# Nanobody substitutions against a Pseudomonadaceae ACT domain-containing protein

The target is an ACT domain-containing protein from Pseudomonadaceae.

Target sequence: MLSLPTAPASRADHWHPRTAQLQACDMQFAIVAEAEADILGRLLAFFAQLQLVPHWLEVNRLGDDLLVQLRQPGLTPHRAEVIAQKMRSLVSVSSVELAHSPVP

Starting nanobody, numbered sequentially: EVQLVESGGGLVQPGGSLRLSCAASGFTFSDDNMSWVRQAPGKGLEWVATILARHGKTDYVDSVKGRFTISRDNAKKSLYLQMNSLRAEDTAVYYCAKGLFIFGAEPYRGQGTLVTVSS

Backbone model:
């Protein structure tokens, strides 16, 4: 629960493109990792530690790899990048790609 | 600066073949997953295929499985799409895209190359 749509008049007067990076939005993570028994749990723990629950999770197996996509509301792009960097430090994770769109 | 330049499009008859190429620069090509996406006239973007940087595994949209083959040459920083048994519904502008296709997000892509499948 952070960076809500700002208070109507007063906060809107100071908004500019740079502050969009500070607003919570629907962050999508696309992750490639080795298909190991515990890797999904490790990836989800990063959200659980922050008391966050992804809205949507898709896991596809491609040979020895897992392709994991998830959407997590309530993250700023900065916080999402911190999580992505922690994921990238895992030996079994080969890539983490982020995208975001405005929450409707 | 990331640059992706597609080529190899053209007019082809149904049942024919084309090979698309993409020259990449401005990033470490061998570290990144790569994708092909396409846009048919009047339609949105559709994911076509992805090739992973790790192990070179590939995946395809169902409508092209068995007909299209994505490949890469890391030494030449190039991505390819071999398209066989082309059908009219394959007519589209084809784009080389950096990374996995993320539904709902604008991919980093080039200018595209037009493929027209028509008698």
């Amino acid at each position: 629960m952070l960076s809500l749509p700002t208070a109507p008049a007063s906060r809107a007067d100071h908004w500019h493109p740079r502050t969009a990076q500070l607003q919570a939005c629907d962050m999508q993570f696309a992750i490639v990792a080795e298909a190991e028994a515990d890797i999904l749990g490790r990836l989800l723990a990063f959200f659980a530690q922050l008391q966050l629950v992804p809205h949507w999770l898709e896991v596809n197996r491609l040979g020895d790899d897992l392709l994991v996509q998830l959407r997590q509301p309530g993250l700023t792009p900065h916080r999402a990048e911190v999580i992505a960097q922690k994921m990238r430090s895992l030996v079994s994770v080969s890539s983490v790609e982020l995208a975001h769109s405005p929450v409707p | 600066e990331v640059q992706l330049v597609e080529s190899g499009g053209g007019l082809v008859q149904p049942g024919g073949s084309l090979r698309l190429s993409c020259a990449a620069s401005g990033f470490t090509f061998s570290d990144d997953n790569m994708s092909w996406v396409r846009q048919a006239p009047g339609k949105g973007l559709e994911w076509v295929a992805t090739i992973l940087a790790r192990h070179g595994k590939t995946d395809y949209v169902d409508s092209v499985k068995g007909r299209f083959t994505i490949s890469r040459d890391n030494a030449k920083k190039s991505l390819y799409l071999q398209m066989n048994s082309l059908r009219a519904e394959d007519t589209a502008v084809y784009y080389c895209a950096k990374g996995l296709f993320i539904f709902g997000a604008e991919p980093y892509r080039g200018q595209g190359t037009l493929v027209t499948v028509s008698s």

The structures and binding effects described here may be plausible, but all are computed rather than measured.

## Tyrosine in place of Asn33

Tyrosine in place of the binder's Asn33, in CDR1, is predicted to be harmful. Asparagine hydrogen-bonds to the target's Ser95 and Glu97, whereas the mutant cannot be placed reliably on the target. The long aromatic side chain probably overshoots these polar partners.

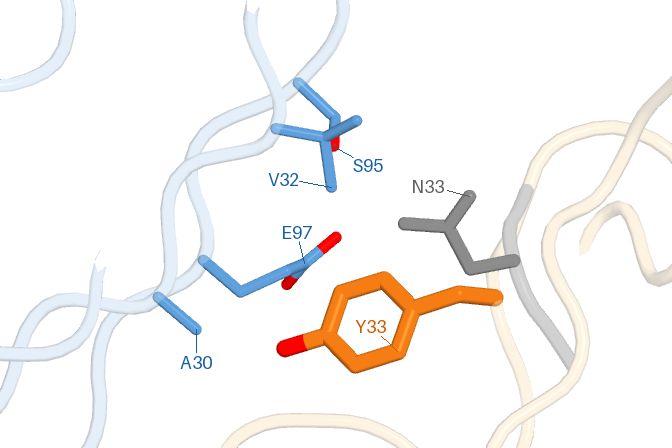
Tyrosine (orange) replaces Asn33 (gray) beside target residues Ala30, Val32, Ser95 and Glu97 (blue). Each close-up shows one of several predicted models, with close polar atoms joined by dashes; some don't hold up in repeat predictions, and the text doesn't count them.

## Valine in place of Leu52

With valine in place of Leu52, in CDR2, predicted affinity decreases. Leucine rests against the target's Val32 and Leu62, and no dependable binding mode emerges for the mutant. Valine is also hydrophobic but is one carbon shorter, so it may not reach this patch.

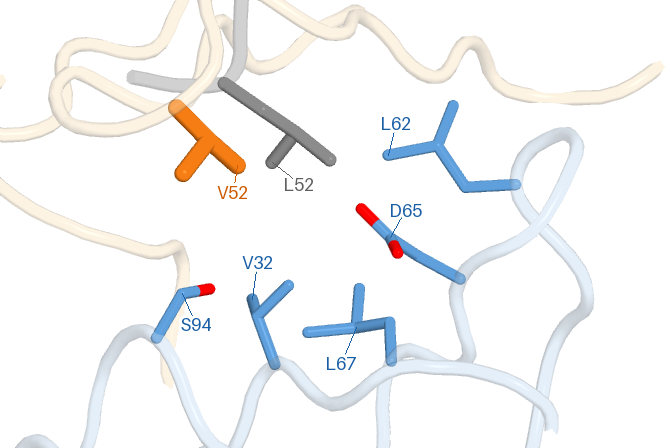
Valine replaces Leu52 near the target's Val32, Leu62 and Asp65.

## Arginine in place of Leu100

Arginine in place of Leu100, in CDR3, underperforms in silico. Leucine lies against the target's Ala30 and Glu97 and makes a backbone hydrogen bond to the latter. Arginine could in principle pair with that glutamate, but the mutant's placement is uncertain, suggesting that the site prefers compact nonpolar packing.

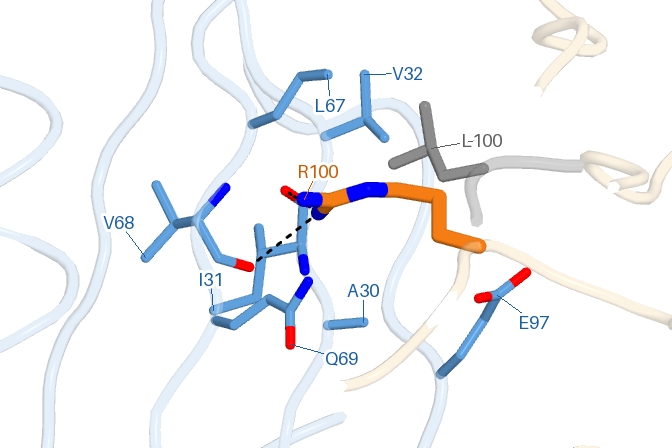
Arginine replaces Leu100 among target residues including Ala30, Val32 and Glu97.

## Tryptophan in place of Arg54

Computed binding goes up with tryptophan in place of Arg54, in CDR2, and this mutant becomes the current lead. Arginine forms salt bridges with the target's Glu34 and Asp65. Tryptophan gives these up and spreads its ring over Glu34, Ser92, Val93 and Ser94.

The binder also shifts: its His55 gains a hydrogen bond to target Asp65, its Phe103 gains a backbone hydrogen bond to target Arg71, and its Leu52 and Lys57 leave target Leu62. The benefit may come from the broader packing, the rearrangement or both.

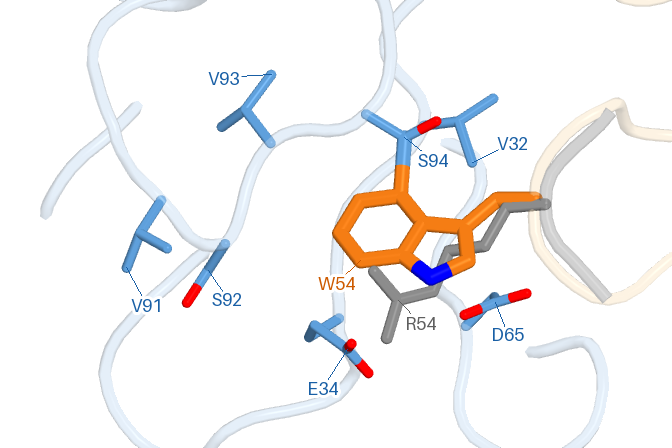
Tryptophan replaces Arg54 near the target's Glu34, Asp65, Ser92, Val93 and Ser94.

## Serine in place of Phe101

Serine in place of Phe101, in CDR3, is far inferior to the current lead by the score. Phenylalanine only grazes the target's Gln69, yet the mutant yields no convincing complex. That contact does not explain so large a loss, though the ring might support the loop's shape.

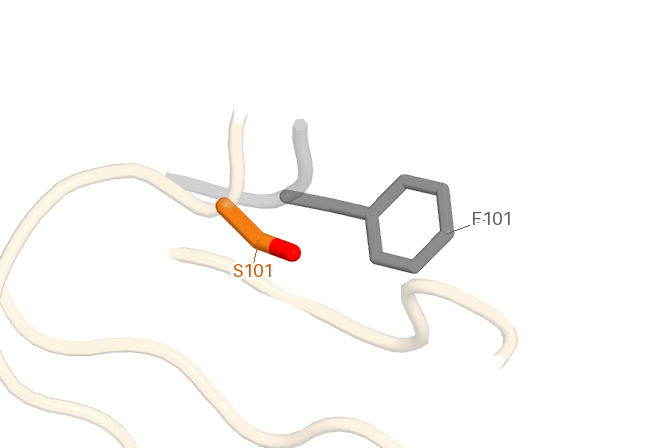
Serine replaces Phe101, with no target residue close enough to be drawn.

## Methionine in place of Leu100

Predicted affinity decreases with methionine in place of Leu100. In the current lead, this leucine nestles against the target's Ala30, Val32 and Glu97 and retains its backbone hydrogen bond. The mutant has no well-defined placement. Since methionine and arginine both fall short, leucine's branched shape probably matters alongside its hydrophobicity.

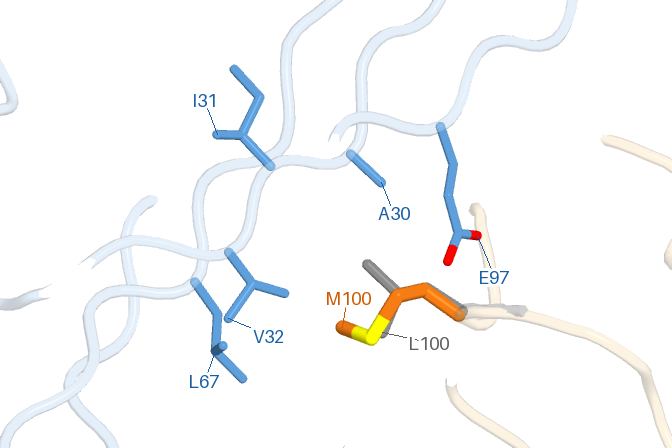
Methionine replaces Leu100 beside the target's Ala30, Val32 and Glu97.

## Histidine in place of Asn33

Histidine in place of Asn33 is predicted to be very harmful. Asparagine's hydrogen bonds to target Ser95 and Glu97 give way to a complex too uncertain to interpret. Histidine and tyrosine can both form hydrogen bonds, so the small amide's size and geometry seem to be what suits this strand.

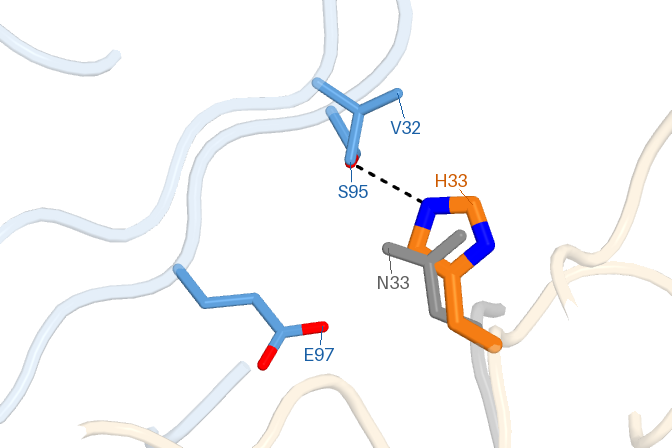
Histidine replaces Asn33 next to the target's Val32, Ser95 and Glu97.

## Asparagine in place of His55

Asparagine in place of His55, in CDR2, outperforms the current lead in silico and is carried forward with Trp54. Both side chains hydrogen-bond to the target's Asp65, although only histidine also presses against it.

The binder moves again. Its Trp54 leaves target Ser92 and Val93 to pack against and hydrogen-bond with Asp65, while its Lys57 gains a salt bridge to the same aspartate. The smaller amide plausibly lets CDR2 gather around this acidic residue.

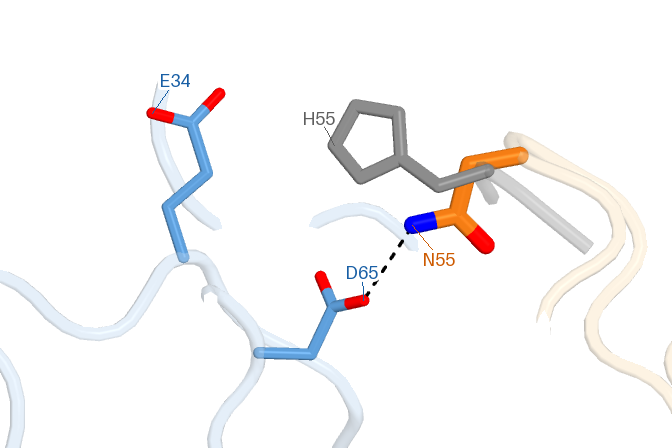
Asparagine replaces His55 near the target's Glu34 and Asp65.

## Phenylalanine in place of Asn55

With phenylalanine in place of Asn55, computed binding goes down sharply. Asparagine hydrogen-bonds to target Asp65, and the mutant finds no credible docking position. A phenyl ring cannot supply that bond and would probably crowd the carboxylate.

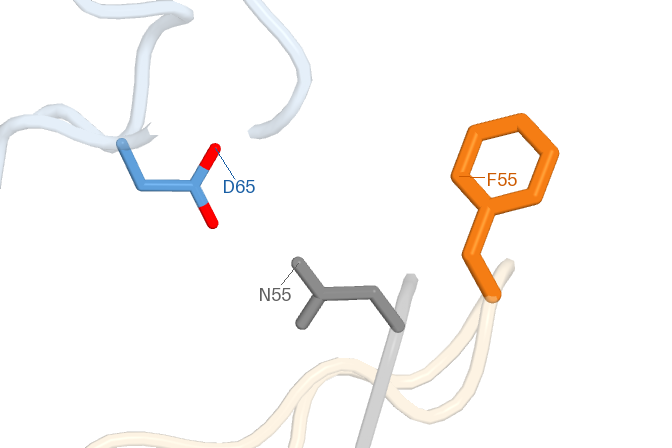
Phenylalanine replaces Asn55 beside the target's Asp65.

## Lysine in place of Trp54

Lysine in place of Trp54 underperforms badly in silico. Tryptophan contacts the target's Glu34, Asp65 and Ser94 and hydrogen-bonds to Asp65, while lysine keeps only the Ser94 contact. Taken with the arginine comparison, this suggests that a broad ring serves better here than a positive charge, despite the acidic neighbours.

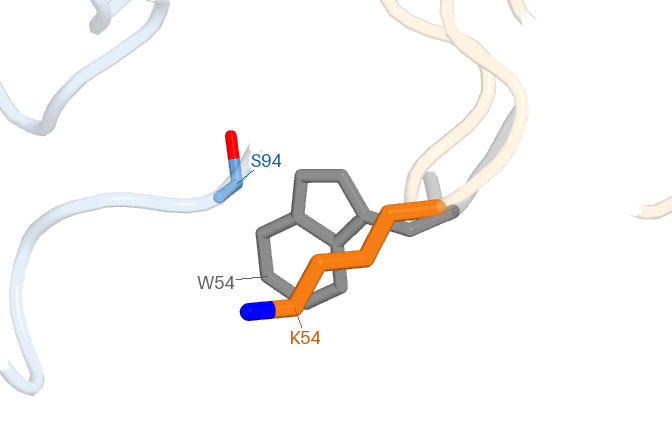
Lysine replaces Trp54 near target Ser94, with the old binder laid onto the new pose.

## Leucine in place of Asn55

Predicted affinity decreases steeply with leucine in place of Asn55. Leucine has no polar side-chain group to take over the hydrogen bond to target Asp65, and the mutant's position is unresolved. Because the two residues are similar in size, lost polarity is a likelier cause than bulk.

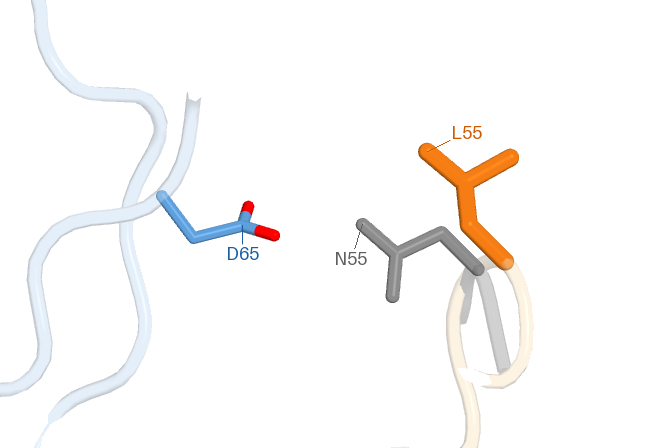
Leucine replaces Asn55 near target Asp65, with the mutant laid onto the earlier design's pose.

## Leucine in place of Ile102

Leucine in place of Ile102, in CDR3, is inferior by the score. Isoleucine covers the target's Gln28, Ala30 and Ala99, whereas leucine keeps Ala30 and turns to Gln69. The binder's Phe103 gains contact with target Trp56, but this does not make up the difference. Branching close to the backbone appears to fit this surface better.

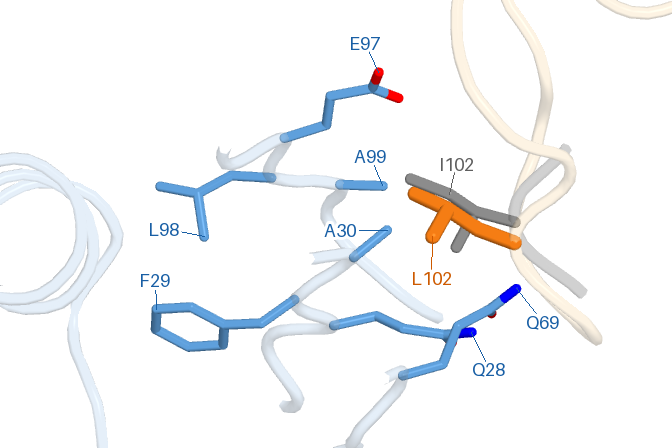
Leucine replaces Ile102 among target residues including Gln28, Ala30, Gln69 and Ala99.

## Serine in place of Phe103

Serine in place of Phe103, in CDR3, is predicted to be harmless but brings no gain, so the current lead stands. Phenylalanine only brushes the target's Gln28 and Gln69. The mutant makes a backbone hydrogen bond to Gln28, while the binder's Ile102 loses target Ala99. These changes may offset each other, or the phenyl ring may simply contribute little.

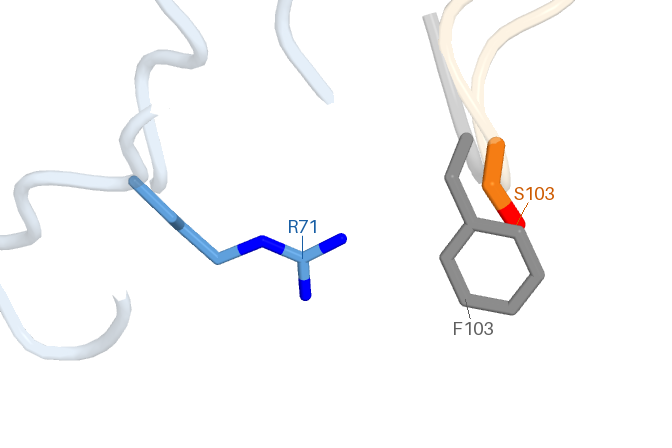
Serine replaces Phe103 near the target's Arg71.

## Glycine in place of Asn55

Computed binding goes down a long way with glycine in place of Asn55. Glycine makes no lasting target contact, so the hydrogen bond to target Asp65 disappears. The binder's Trp54 also loses its bond and packing there, although its Lys57 now leans on the aspartate. Asparagine thus seems to help position its neighbour as well as making its own bond.

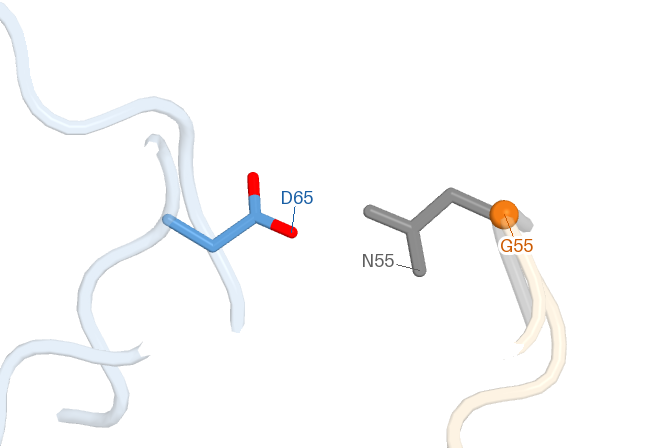
Glycine replaces Asn55 next to the target's Asp65.

## Histidine in place of Phe103

Histidine in place of Phe103 is predicted to be helpful and joins Trp54 and Asn55 in the current lead. Glancing contacts with the target's Gln28 and Gln69 become backbone hydrogen bonds to both. Histidine also sits against target Trp56 and hydrogen-bonds to Glu58. A flat, polar side chain plausibly suits this mix of aromatic and polar groups.

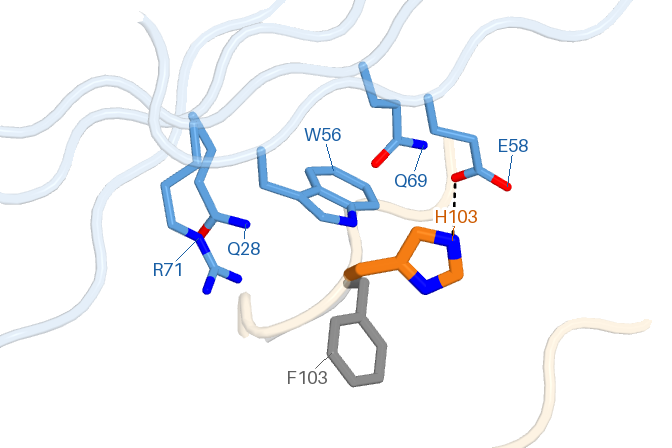
Histidine replaces Phe103 among the target's Gln28, Trp56, Glu58, Gln69 and Arg71.

## Arginine in place of His103

Predicted affinity is essentially unchanged with arginine in place of His103, and histidine is retained. Arginine preserves the backbone hydrogen bonds to target Gln28 and Gln69 and the packing against Trp56, but lacks the bond to Glu58. That bond therefore looks dispensable, and the shared contacts are the likelier advantage over phenylalanine.

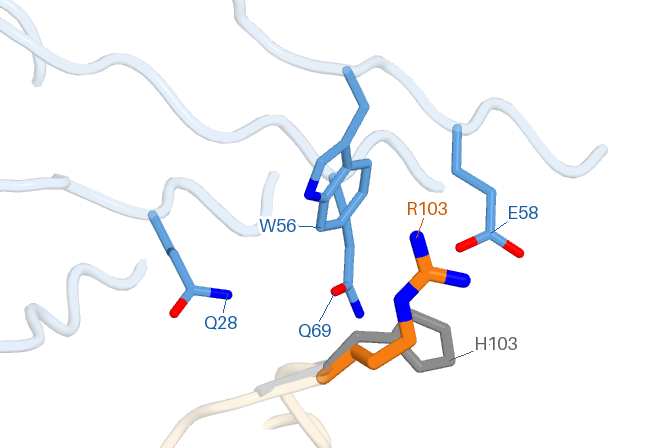
Arginine replaces His103 beside the target's Gln28, Trp56, Glu58 and Gln69.

## Leucine in place of Asp59

Leucine in place of Asp59, in CDR2, is markedly inferior by the score. Aspartate lies against the target's Leu62, whereas leucine meets Val32 and Asp65 as the binder shifts. The binder's Trp47 now touches Leu62, and its Lys57 packs against Asp65. Its Trp54, however, loses its packing with Asp65 and its hydrogen bonds to Asp65 and Ser94. The new contacts appear to come at the cost of a more valuable CDR2 arrangement.

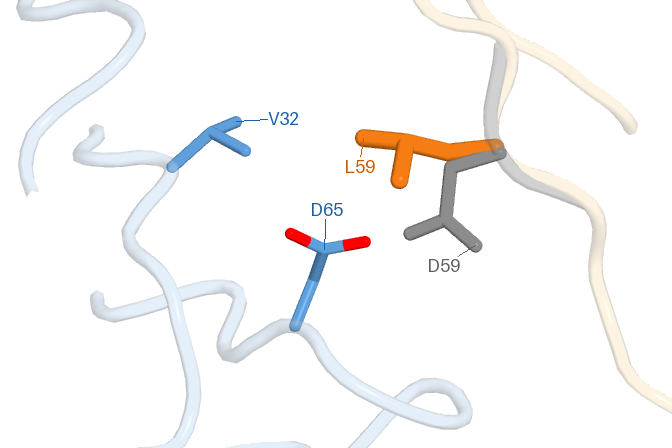
Leucine replaces Asp59 near target Val32 and Asp65, with the old binder laid onto the new pose.

## The design with Trp54, Asn55 and His103

The highest-ranked design carries tryptophan in place of Arg54, asparagine in place of His55 and histidine in place of Phe103. It far outperforms the starting nanobody in silico, and its interface is predicted with moderate confidence.

Final sequence: EVQLVESGGGLVQPGGSLRLSCAASGFTFSDDNMSWVRQAPGKGLEWVATILAWNGKTDYVDSVKGRFTISRDNAKKSLYLQMNSLRAEDTAVYYCAKGLFIHGAEPYRGQGTLVTVSS

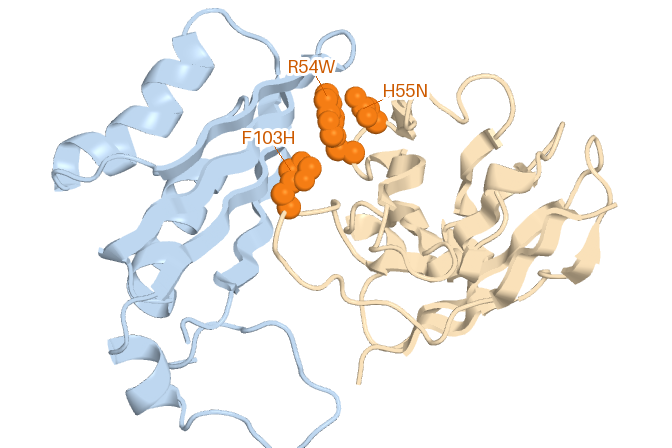
The whole final complex shows the target in pale blue and the binder in pale orange, with the substituted Trp54, Asn55 and His103 side chains as orange spheres.

## What this target wants from a binder

The predictions favor a CDR2 organized around the target's Asp65, with a broad, hydrogen-bonding ring at binder position 54, a small amide at 55 and a salt bridge from Lys57, which is not itself varied. Leu52 and Asp59 complete this region against target Val32 and Leu62.

Along the target's strands, they favor a close fit of shape: binder Asn33 against Ser95 and Glu97, Leu100 against Ala30, Val32 and Glu97, and Ile102 against Gln28, Ala30 and Ala99. Phe101 is worth keeping, although its final contact is only a backbone hydrogen bond to target Gln69. Position 103 is more tolerant and does best with histidine or arginine, polar side chains that can lie against target Trp56.

The predictions argue against rings at 33, positive charge at 54, nonpolar residues or glycine at 55, leucine at 59, arginine at 100 and serine at 101. Even the conservative hydrophobic substitutions tried at 52, 100 and 102 lower predicted affinity.